# Side-chain replacements in a nanobody against an EF-hand protein

The starting design is a nanobody (VHH) whose three binding loops rest on helices of an EF-hand domain-containing protein from Cyanobacteriota.

Target: MTPEDFLSSSAWIVRMKTYFKLMDVNGDGVLSLSDYETIADRFVKLQGNSSNYEVIRTLFHDLFQYIIAGGGAVDANTMIGEEEFITNAAKAVTVLESSLEVGRQKNEVFFDLIDTDDSGQISREEYRKYLAIYSGEDQPERADKAFNSLDTDGDGSITRAEFIEGHMGYWFTLPSDQTDGPLPYGSLIDA

Starting nanobody: QVQLVETGGGLVQPGGSLRLSCTASGFAFRYFAMNWVRQAPGKGLEWLSGIFGLGGYRSYADSVKGRFTISRDNAKNTLYLQMNSLQPDDTAVYFCARSALLLRPGDIAGFDYWGQGTQVTVSS

Predicted structure:
Amino acid sequence: MTPEDFLSSSAWIVRMKTYFKLMDVNGDGVLSLSDYETIADRFVKLQGNSSNYEVIRTLFHDLFQYIIAGGGAVDANTMIGEEEFITNAAKAVTVLESSLEVGRQKNEVFFDLIDTDDSGQISREEYRKYLAIYSGEDQPERADKAFNSLDTDGDGSITRAEFIEGHMGYWFTLPSDQTDGPLPYGSLIDA
Amino acid sequence: QVQLVETGGGLVQPGGSLRLSCTASGFAFRYFAMNWVRQAPGKGLEWLSGIFGLGGYRSYADSVKGRFTISRDNAKNTLYLQMNSLQPDDTAVYFCARSALLLRPGDIAGFDYWGQGTQVTVSS
Repeated sequence: MTPEDFLSSSAWIVRMKTYFKLMDVNGDGVLSLSDYETIADRFVKLQGNSSNYEVIRTLFHDLFQYIIAGGGAVDANTMIGEEEFITNAAKAVTVLESSLEVGRQKNEVFFDLIDTDDSGQISREEYRKYLAIYSGEDQPERADKAFNSLDTDGDGSITRAEFIEGHMGYWFTLPSDQTDGPLPYGSLIDA
Repeated sequence: QVQLVETGGGLVQPGGSLRLSCTASGFAFRYFAMNWVRQAPGKGLEWLSGIFGLGGYRSYADSVKGRFTISRDNAKNTLYLQMNSLQPDDTAVYFCARSALLLRPGDIAGFDYWGQGTQVTVSS
């Protein structure tokens, strides 16, 4: 698939707009390193293990640089609007050699950091706390929607495979319509 | 403080084998992709191989595919490169380097920490 295949999918674009709105922590209509540093600081507090602080900060810096900003050098003055983000995301999931393996590595790291008790599963409460890092506040309805979409066997926990498949499916697949596919970030916005 | 220390370089005859090690400290090694890069005399940097921290994905430059094997032991914070069938043009300083977490394999510009390098000389 090509970047144009993704950019021609209105349902995929709604997924990206949903993600953009979630990541815009100060609501100013652009994404910046400051937004990502804020989210990283919240995740550090949630995760609690100081030996993982650098990993978390690096993860969110890399998300901004390579997914949001398109891979070039970034600094405190770099600001990415919604349309530019969507174009960059389409390239990130298609153009890069090994883009699927990079995406899987990202989600392996996220799963491992969320699974703080190393149980191999993410509970509803753990996922709810995780999603709160983006909004800065507990949003039970968003979190329950997201959790239920990922817990495909309905056993009350998210396995590593379910987490990775759900997040990979959101970014790397073209939905047939807006009701199709996993909702790892909760309900989609209205387009 | 992030540190990467390569060992295992030396003089080897053509057709021989050598195993390099890179010991990491100061960061959560198991999460980061790690790479081997070499610099032959008077040449630029050449990426050789990379390995993801989780999931076990490995990639190789065409120039070393089939002869070199990258591996890691996350419990020992150690990256390895097994080099077989060495030839004189494999003579170089060999570096280990840490990638950004989301960087594609082989993008040297995105490597943020480097070891001091270890000399490998292939000569009769």

Numbering runs sequentially along each chain. CDR1 lies by target Val55 and Asp112, CDR2 along target Glu101 to Val109, and CDR3 mainly along target Glu54 to Tyr66. All structures and binding effects here are predictions; nothing is measured.

Every replacement is in the nanobody. Each mutant is built on and compared with the reference, the best design so far, which changes only where stated.

## Tyr31Leu and Leu103Val

Tyr31 touches target Val55, Val109 and Leu113 and hydrogen-bonds to Gln105 and Asp112, while Leu103 meets target Tyr66. What happens when both shrink?

Predicted affinity decreases sharply, and no reliable pose emerges. Losing the tyrosine's ring and hydroxyl is a plausible cause, though the replacements are not separated.

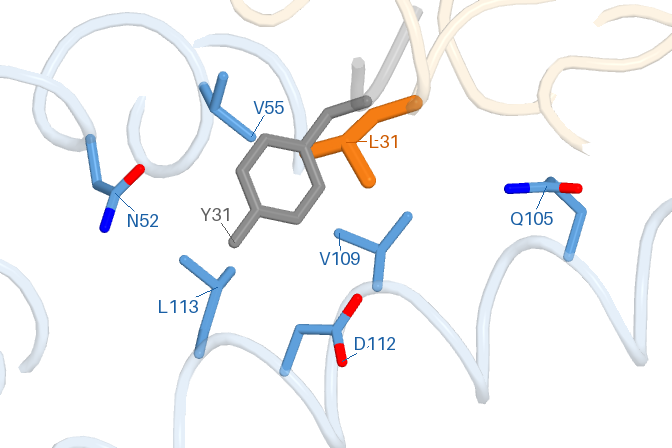
Tyr31Leu, with the old side chain gray, the new one orange, and target Asn52, Val55, Gln105, Val109, Asp112 and Leu113 blue. These views use one predicted model apiece and draw its polar contacts as dashes; the text goes by what most predictions agree on, which may be fewer bonds.

## Phe32Ala and Leu101Ser

Both residues touch target Val55; Leu101 also meets target Thr58 and Leu59, and its backbone bonds to Asp62. How do smaller side chains fare?

The mutant is a better predicted binder and becomes the reference, carrying both replacements forward. Ala32 makes no stable contact, and Ser101 hydrogen-bonds to target Asp62. The pose shifts, bringing Leu102 onto target Thr58 and Leu59 and Leu103 onto target Val102. Less bulk may let CDR3 settle better.

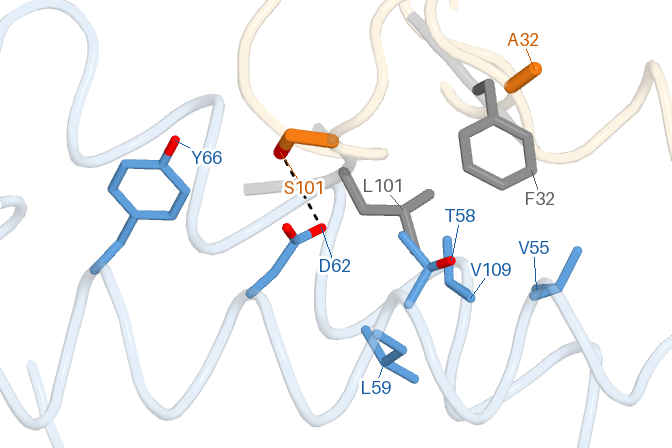
Leu101Ser and Phe32Ala with target Val55, Thr58, Leu59, Asp62, Tyr66 and Val109.

## Ala100Ser

Ala100 only grazes target Thr58. Does adding a hydroxyl matter?

The replacement is predicted to be neutral. Serine stays just as peripheral, apparently without a partner.

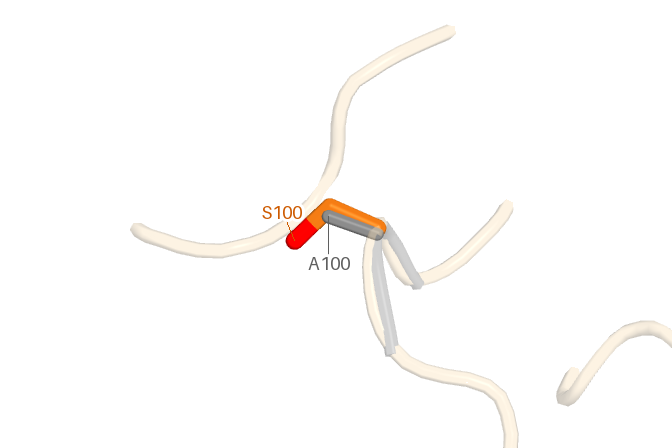
Ala100Ser, with no target residue near enough to draw.

## Arg104His

Nanobody Arg104 lies against target Tyr66 and Leu96. What does histidine do here?

Predicted affinity is about unchanged. Histidine retains only Tyr66, suggesting that the Leu96 contact is dispensable.

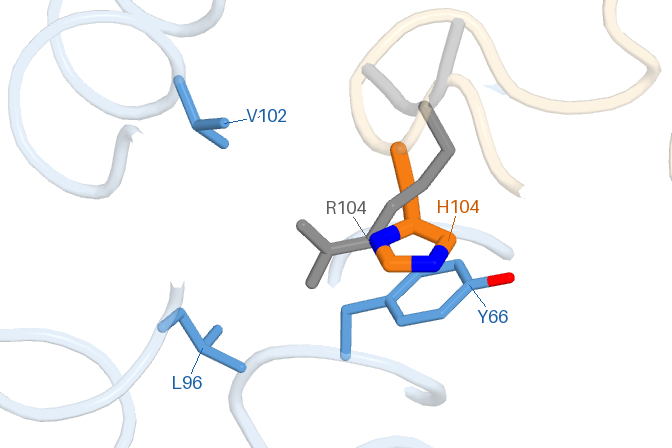
Arg104His with target Tyr66, Leu96 and Val102.

## Arg30Gln and Leu54Val

Arg30 forms a salt bridge with target Asp112. Leu54 touches target Glu108, Val109 and Asp112, and its backbone bonds to Gln105. What follows from replacing both?

The mutant is predicted to bind more weakly. Gln30 disengages, Val54 keeps only target Glu108, and nanobody Tyr31 loses its hydrogen bond to target Asp112. A looser hold around that aspartate may be responsible.

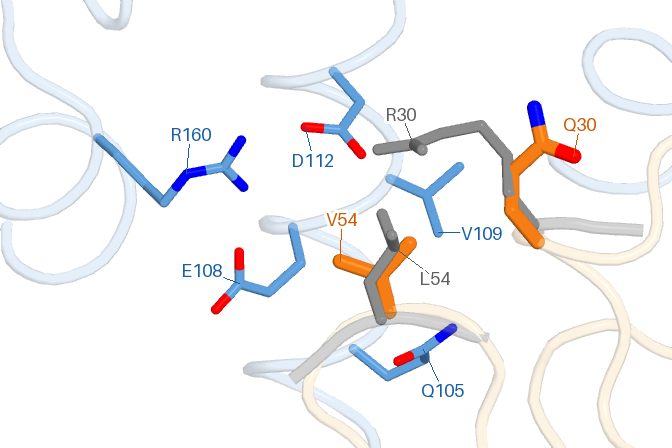
Leu54Val and Arg30Gln with target Gln105, Glu108, Val109, Asp112 and Arg160.

## Tyr31Thr and Leu103Val

Tyr31 spans target Val55, Val109 and Leu113 and bonds to Asp112; Leu103 now meets target Asp62, Val102, Gln105 and Lys106. How do short, branched residues compare?

This is a far poorer predicted binder, with no dependable placement. Threonine has a hydroxyl but probably lacks tyrosine's reach, and the valine may contribute.

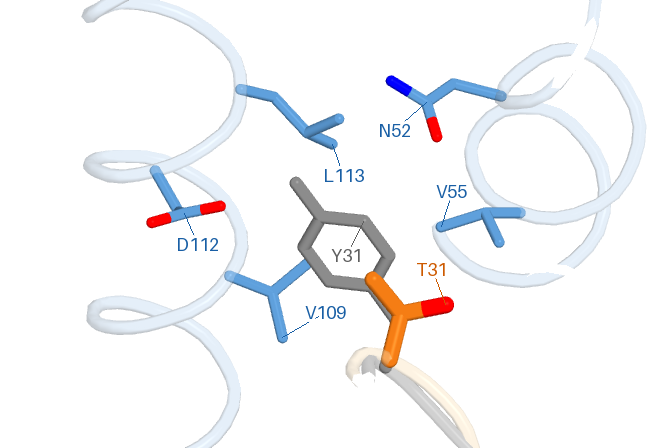
Tyr31Thr overlaid on the reference pose, with target Asn52, Val55, Val109, Asp112 and Leu113.

## Tyr57Glu and Leu103Val

Tyr57 hydrogen-bonds to target Ser98 and leans on Glu101; Leu103 sits among target Asp62, Val102, Gln105 and Lys106. What is the effect of glutamate and valine?

Predicted affinity decreases. Glu57 puts negative charge beside target Glu101, while Val103 loses target Asp62 and Lys106. Repulsion, reduced packing or both could explain this.

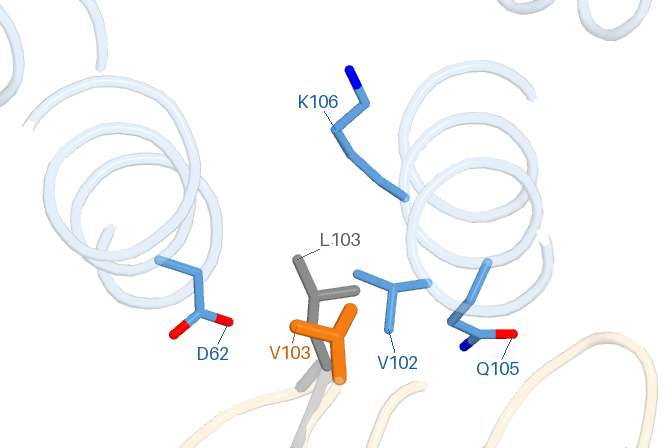
Leu103Val with target Asp62, Val102, Gln105 and Lys106.

## Phe27Ala and Ser101Arg

Phe27 brushes target Glu54, and Ser101 hydrogen-bonds to target Asp62. What if one shrinks and the other becomes positive?

The pair is predicted to be strongly deleterious. Yet Arg101 forms a salt bridge with target Asp62, bonds to His61 and touches Tyr66, so the contacts do not explain the result. Phe27 might support the shape of CDR1.

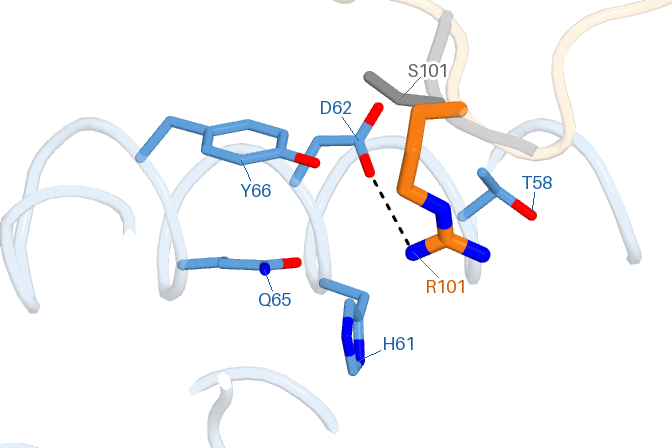
Ser101Arg with target Thr58, His61, Asp62, Gln65 and Tyr66.

## Gly53Gln and Arg98Lys

Gly53 scarcely reaches target Gln105, and Arg98 forms a salt bridge with target Glu54. How do glutamine and lysine perform?

Binding is predicted to be much weaker. Gln53 gains nothing, Lys98 loses the bridge despite its charge, and nanobody Tyr31 loses its bond to target Asp112. Arginine's reach or glycine's backbone freedom may be needed.

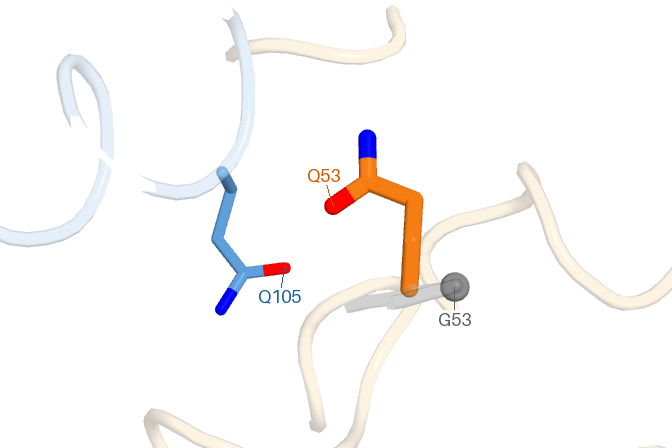
Gly53Gln with target Gln105.

## Gly55Thr

Nanobody Gly55 makes glancing contact with target Gln105 and Glu108. What does a side chain change?

The mutant is predicted to bind more tightly and becomes the reference. Thr55 rests against target Arg104, Gln105 and Glu108, and its backbone bonds to Gln105. It probably fills unused space along the helix, outweighing some packing lost by nanobody Tyr31 and Leu54.

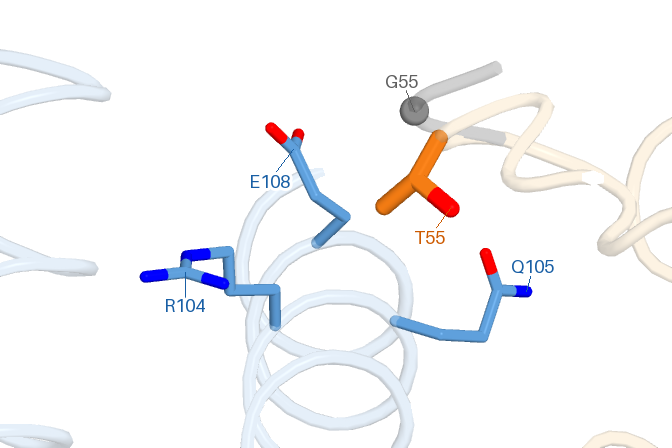
Gly55Thr with target Arg104, Gln105 and Glu108.

## Arg104Phe

In this reference, nanobody Arg104 touches only target Tyr66. How does phenylalanine compare?

Predicted affinity holds roughly level. The ring meets target Asp62, Tyr66, Ile67 and Val102, but nanobody Leu103 gives up Asp62 and Val102, so gains and losses may cancel.

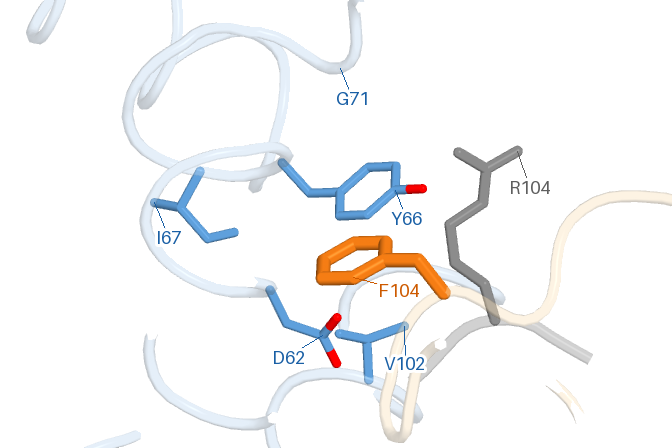
Arg104Phe with target Asp62, Tyr66, Ile67, Gly71 and Val102.

## Tyr57Leu

Tyr57 rests on target Glu101. What happens with leucine?

The result is a poorer predicted binder. Leucine still touches Glu101, but nanobody Phe52 loses target Glu101 and Val102. The branched side chain may support its neighbor less well.

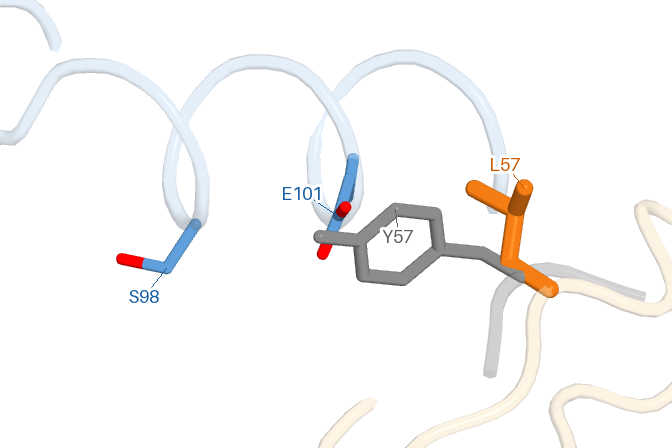
Tyr57Leu with target Ser98 and Glu101.

## Phe52Gln and Arg104Trp

Phe52 covers target Glu101, Val102 and Gln105, and nanobody Arg104 meets target Tyr66. What comes of removing one aromatic residue and adding another?

Predicted affinity decreases. Gln52 bonds to the backbone of target Glu101 and keeps Gln105 but loses Val102. Trp104 touches the same residues as the neutral Phe104, which points toward Phe52Gln without isolating it.

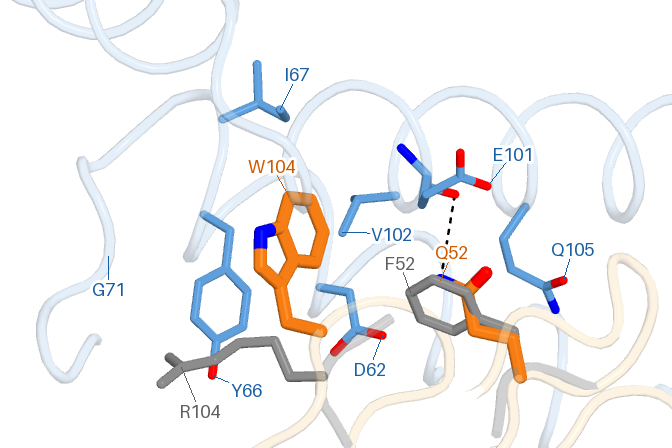
Arg104Trp and Phe52Gln with target Asp62, Tyr66, Ile67, Gly71, Glu101, Val102 and Gln105.

## Phe27Leu and Arg98His

Phe27 skims target Glu54, the salt-bridge partner of nanobody Arg98. How do leucine and histidine fare?

Together they are predicted to be deleterious. Neither holds a target contact. Histidine, shorter and mostly uncharged, probably cannot sustain the bridge, though losing Phe27 may also matter.

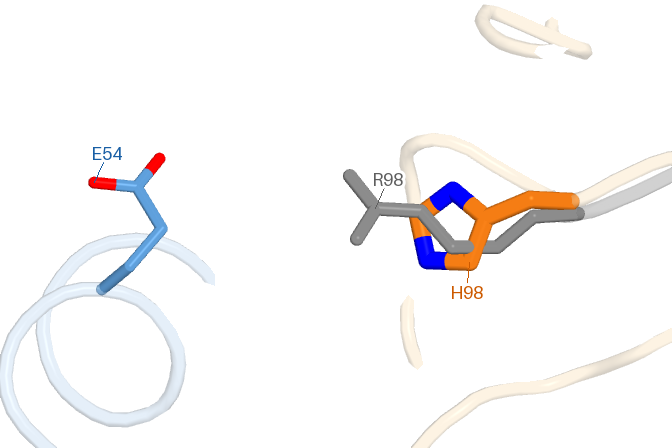
Arg98His with target Glu54.

## Leu54Asn and Tyr57Lys

Leu54 touches target Glu108 and Val109 and bonds through its backbone to Gln105; Tyr57 meets target Glu101. What do more polar residues do?

The mutant is predicted to bind about equally well. Asn54 keeps leucine's contacts and adds hydrogen bonds to target Gln105 and Asp112, while nanobody Tyr31 loses its bond to Asp112. Lys57 stays against target Glu101, where positive charge plausibly suits. The effects may offset one another.

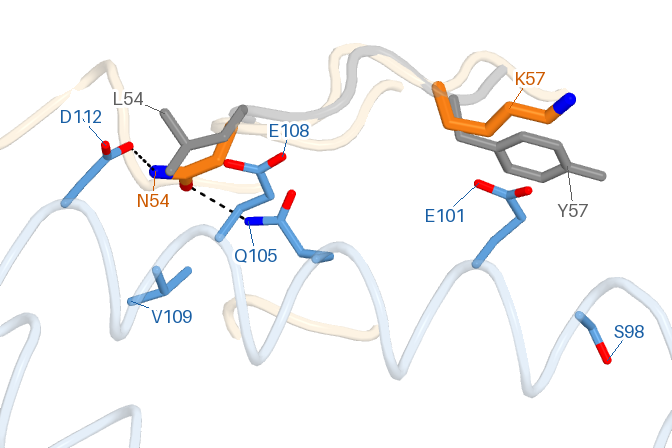
Leu54Asn and Tyr57Lys with target Ser98, Glu101, Gln105, Glu108, Val109 and Asp112.

## Tyr31Arg

Tyr31 lies on target Val55 and Val109 and hydrogen-bonds to Asp112. How does arginine behave here?

Predicted affinity decreases greatly. Arg31 forms a salt bridge with target Asp112, bonds to Asn52 and keeps Val55, but loses Val109. Charge pairing apparently cannot replace a ring in this partly hydrophobic site.

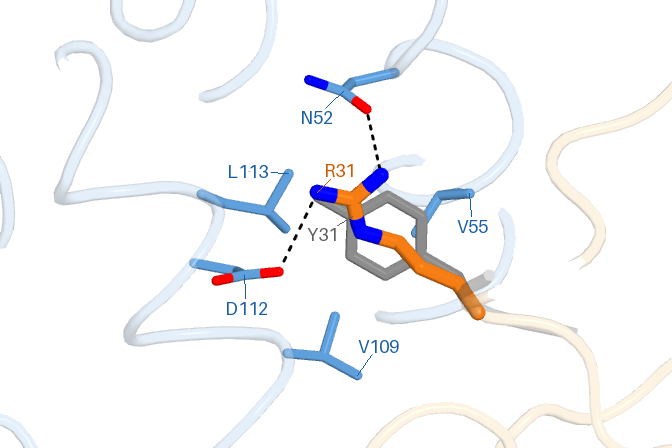
Tyr31Arg with target Asn52, Val55, Val109, Asp112 and Leu113.

## Leu103Phe

Leu103 contacts target Asp62, Val102, Gln105 and Lys106. What does a larger hydrophobic residue do?

It is predicted to be neutral. Phe103 keeps those partners and adds target Leu59, suggesting room for bulk but little reward.

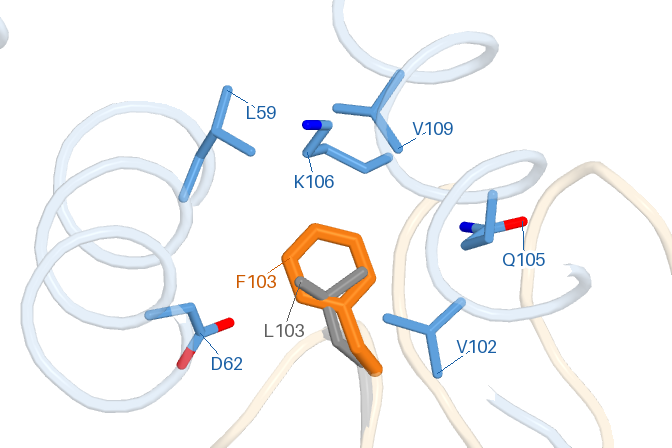
Leu103Phe with target Leu59, Asp62, Val102, Gln105, Lys106 and Val109.

## What this target wants from a binder

The best design carries Phe32Ala, Gly55Thr and Leu101Ser. It is a far better predicted binder than the start, with a confidently modelled interface.

Its sequence: QVQLVETGGGLVQPGGSLRLSCTASGFAFRYAAMNWVRQAPGKGLEWLSGIFGLTGYRSYADSVKGRFTISRDNAKNTLYLQMNSLQPDDTAVYFCARSASLLRPGDIAGFDYWGQGTQVTVSS

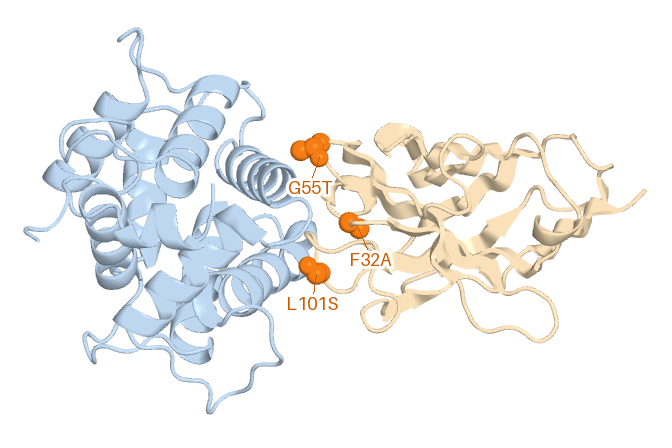
The final complex, with the target pale blue, the nanobody pale orange and side chains differing from the start as orange spheres.

The predictions favor nanobody Tyr31 against target Val55, Val109 and Asp112, with arginines at nanobody positions 30 and 98 reaching target Asp112 and Glu54. In CDR2 they favor aromatic Phe52, flexible Gly53 and compact Thr55, alongside Leu54 and Tyr57 or the Asn54–Lys57 pair. In CDR3 they favor small, polar Ser101 by target Asp62, together with Ala32 in CDR1, and hydrophobic bulk at nanobody positions 102 and 103. Nanobody position 104 tolerates varied residues, and 100 accepts serine.

The predictions most directly disfavor arginine at nanobody position 31 and leucine at 57. Paired replacements also caution against shrinking nanobody Phe27, Tyr31 or Leu103, breaking either salt bridge, putting arginine at 101, or placing negative charge beside target Glu101.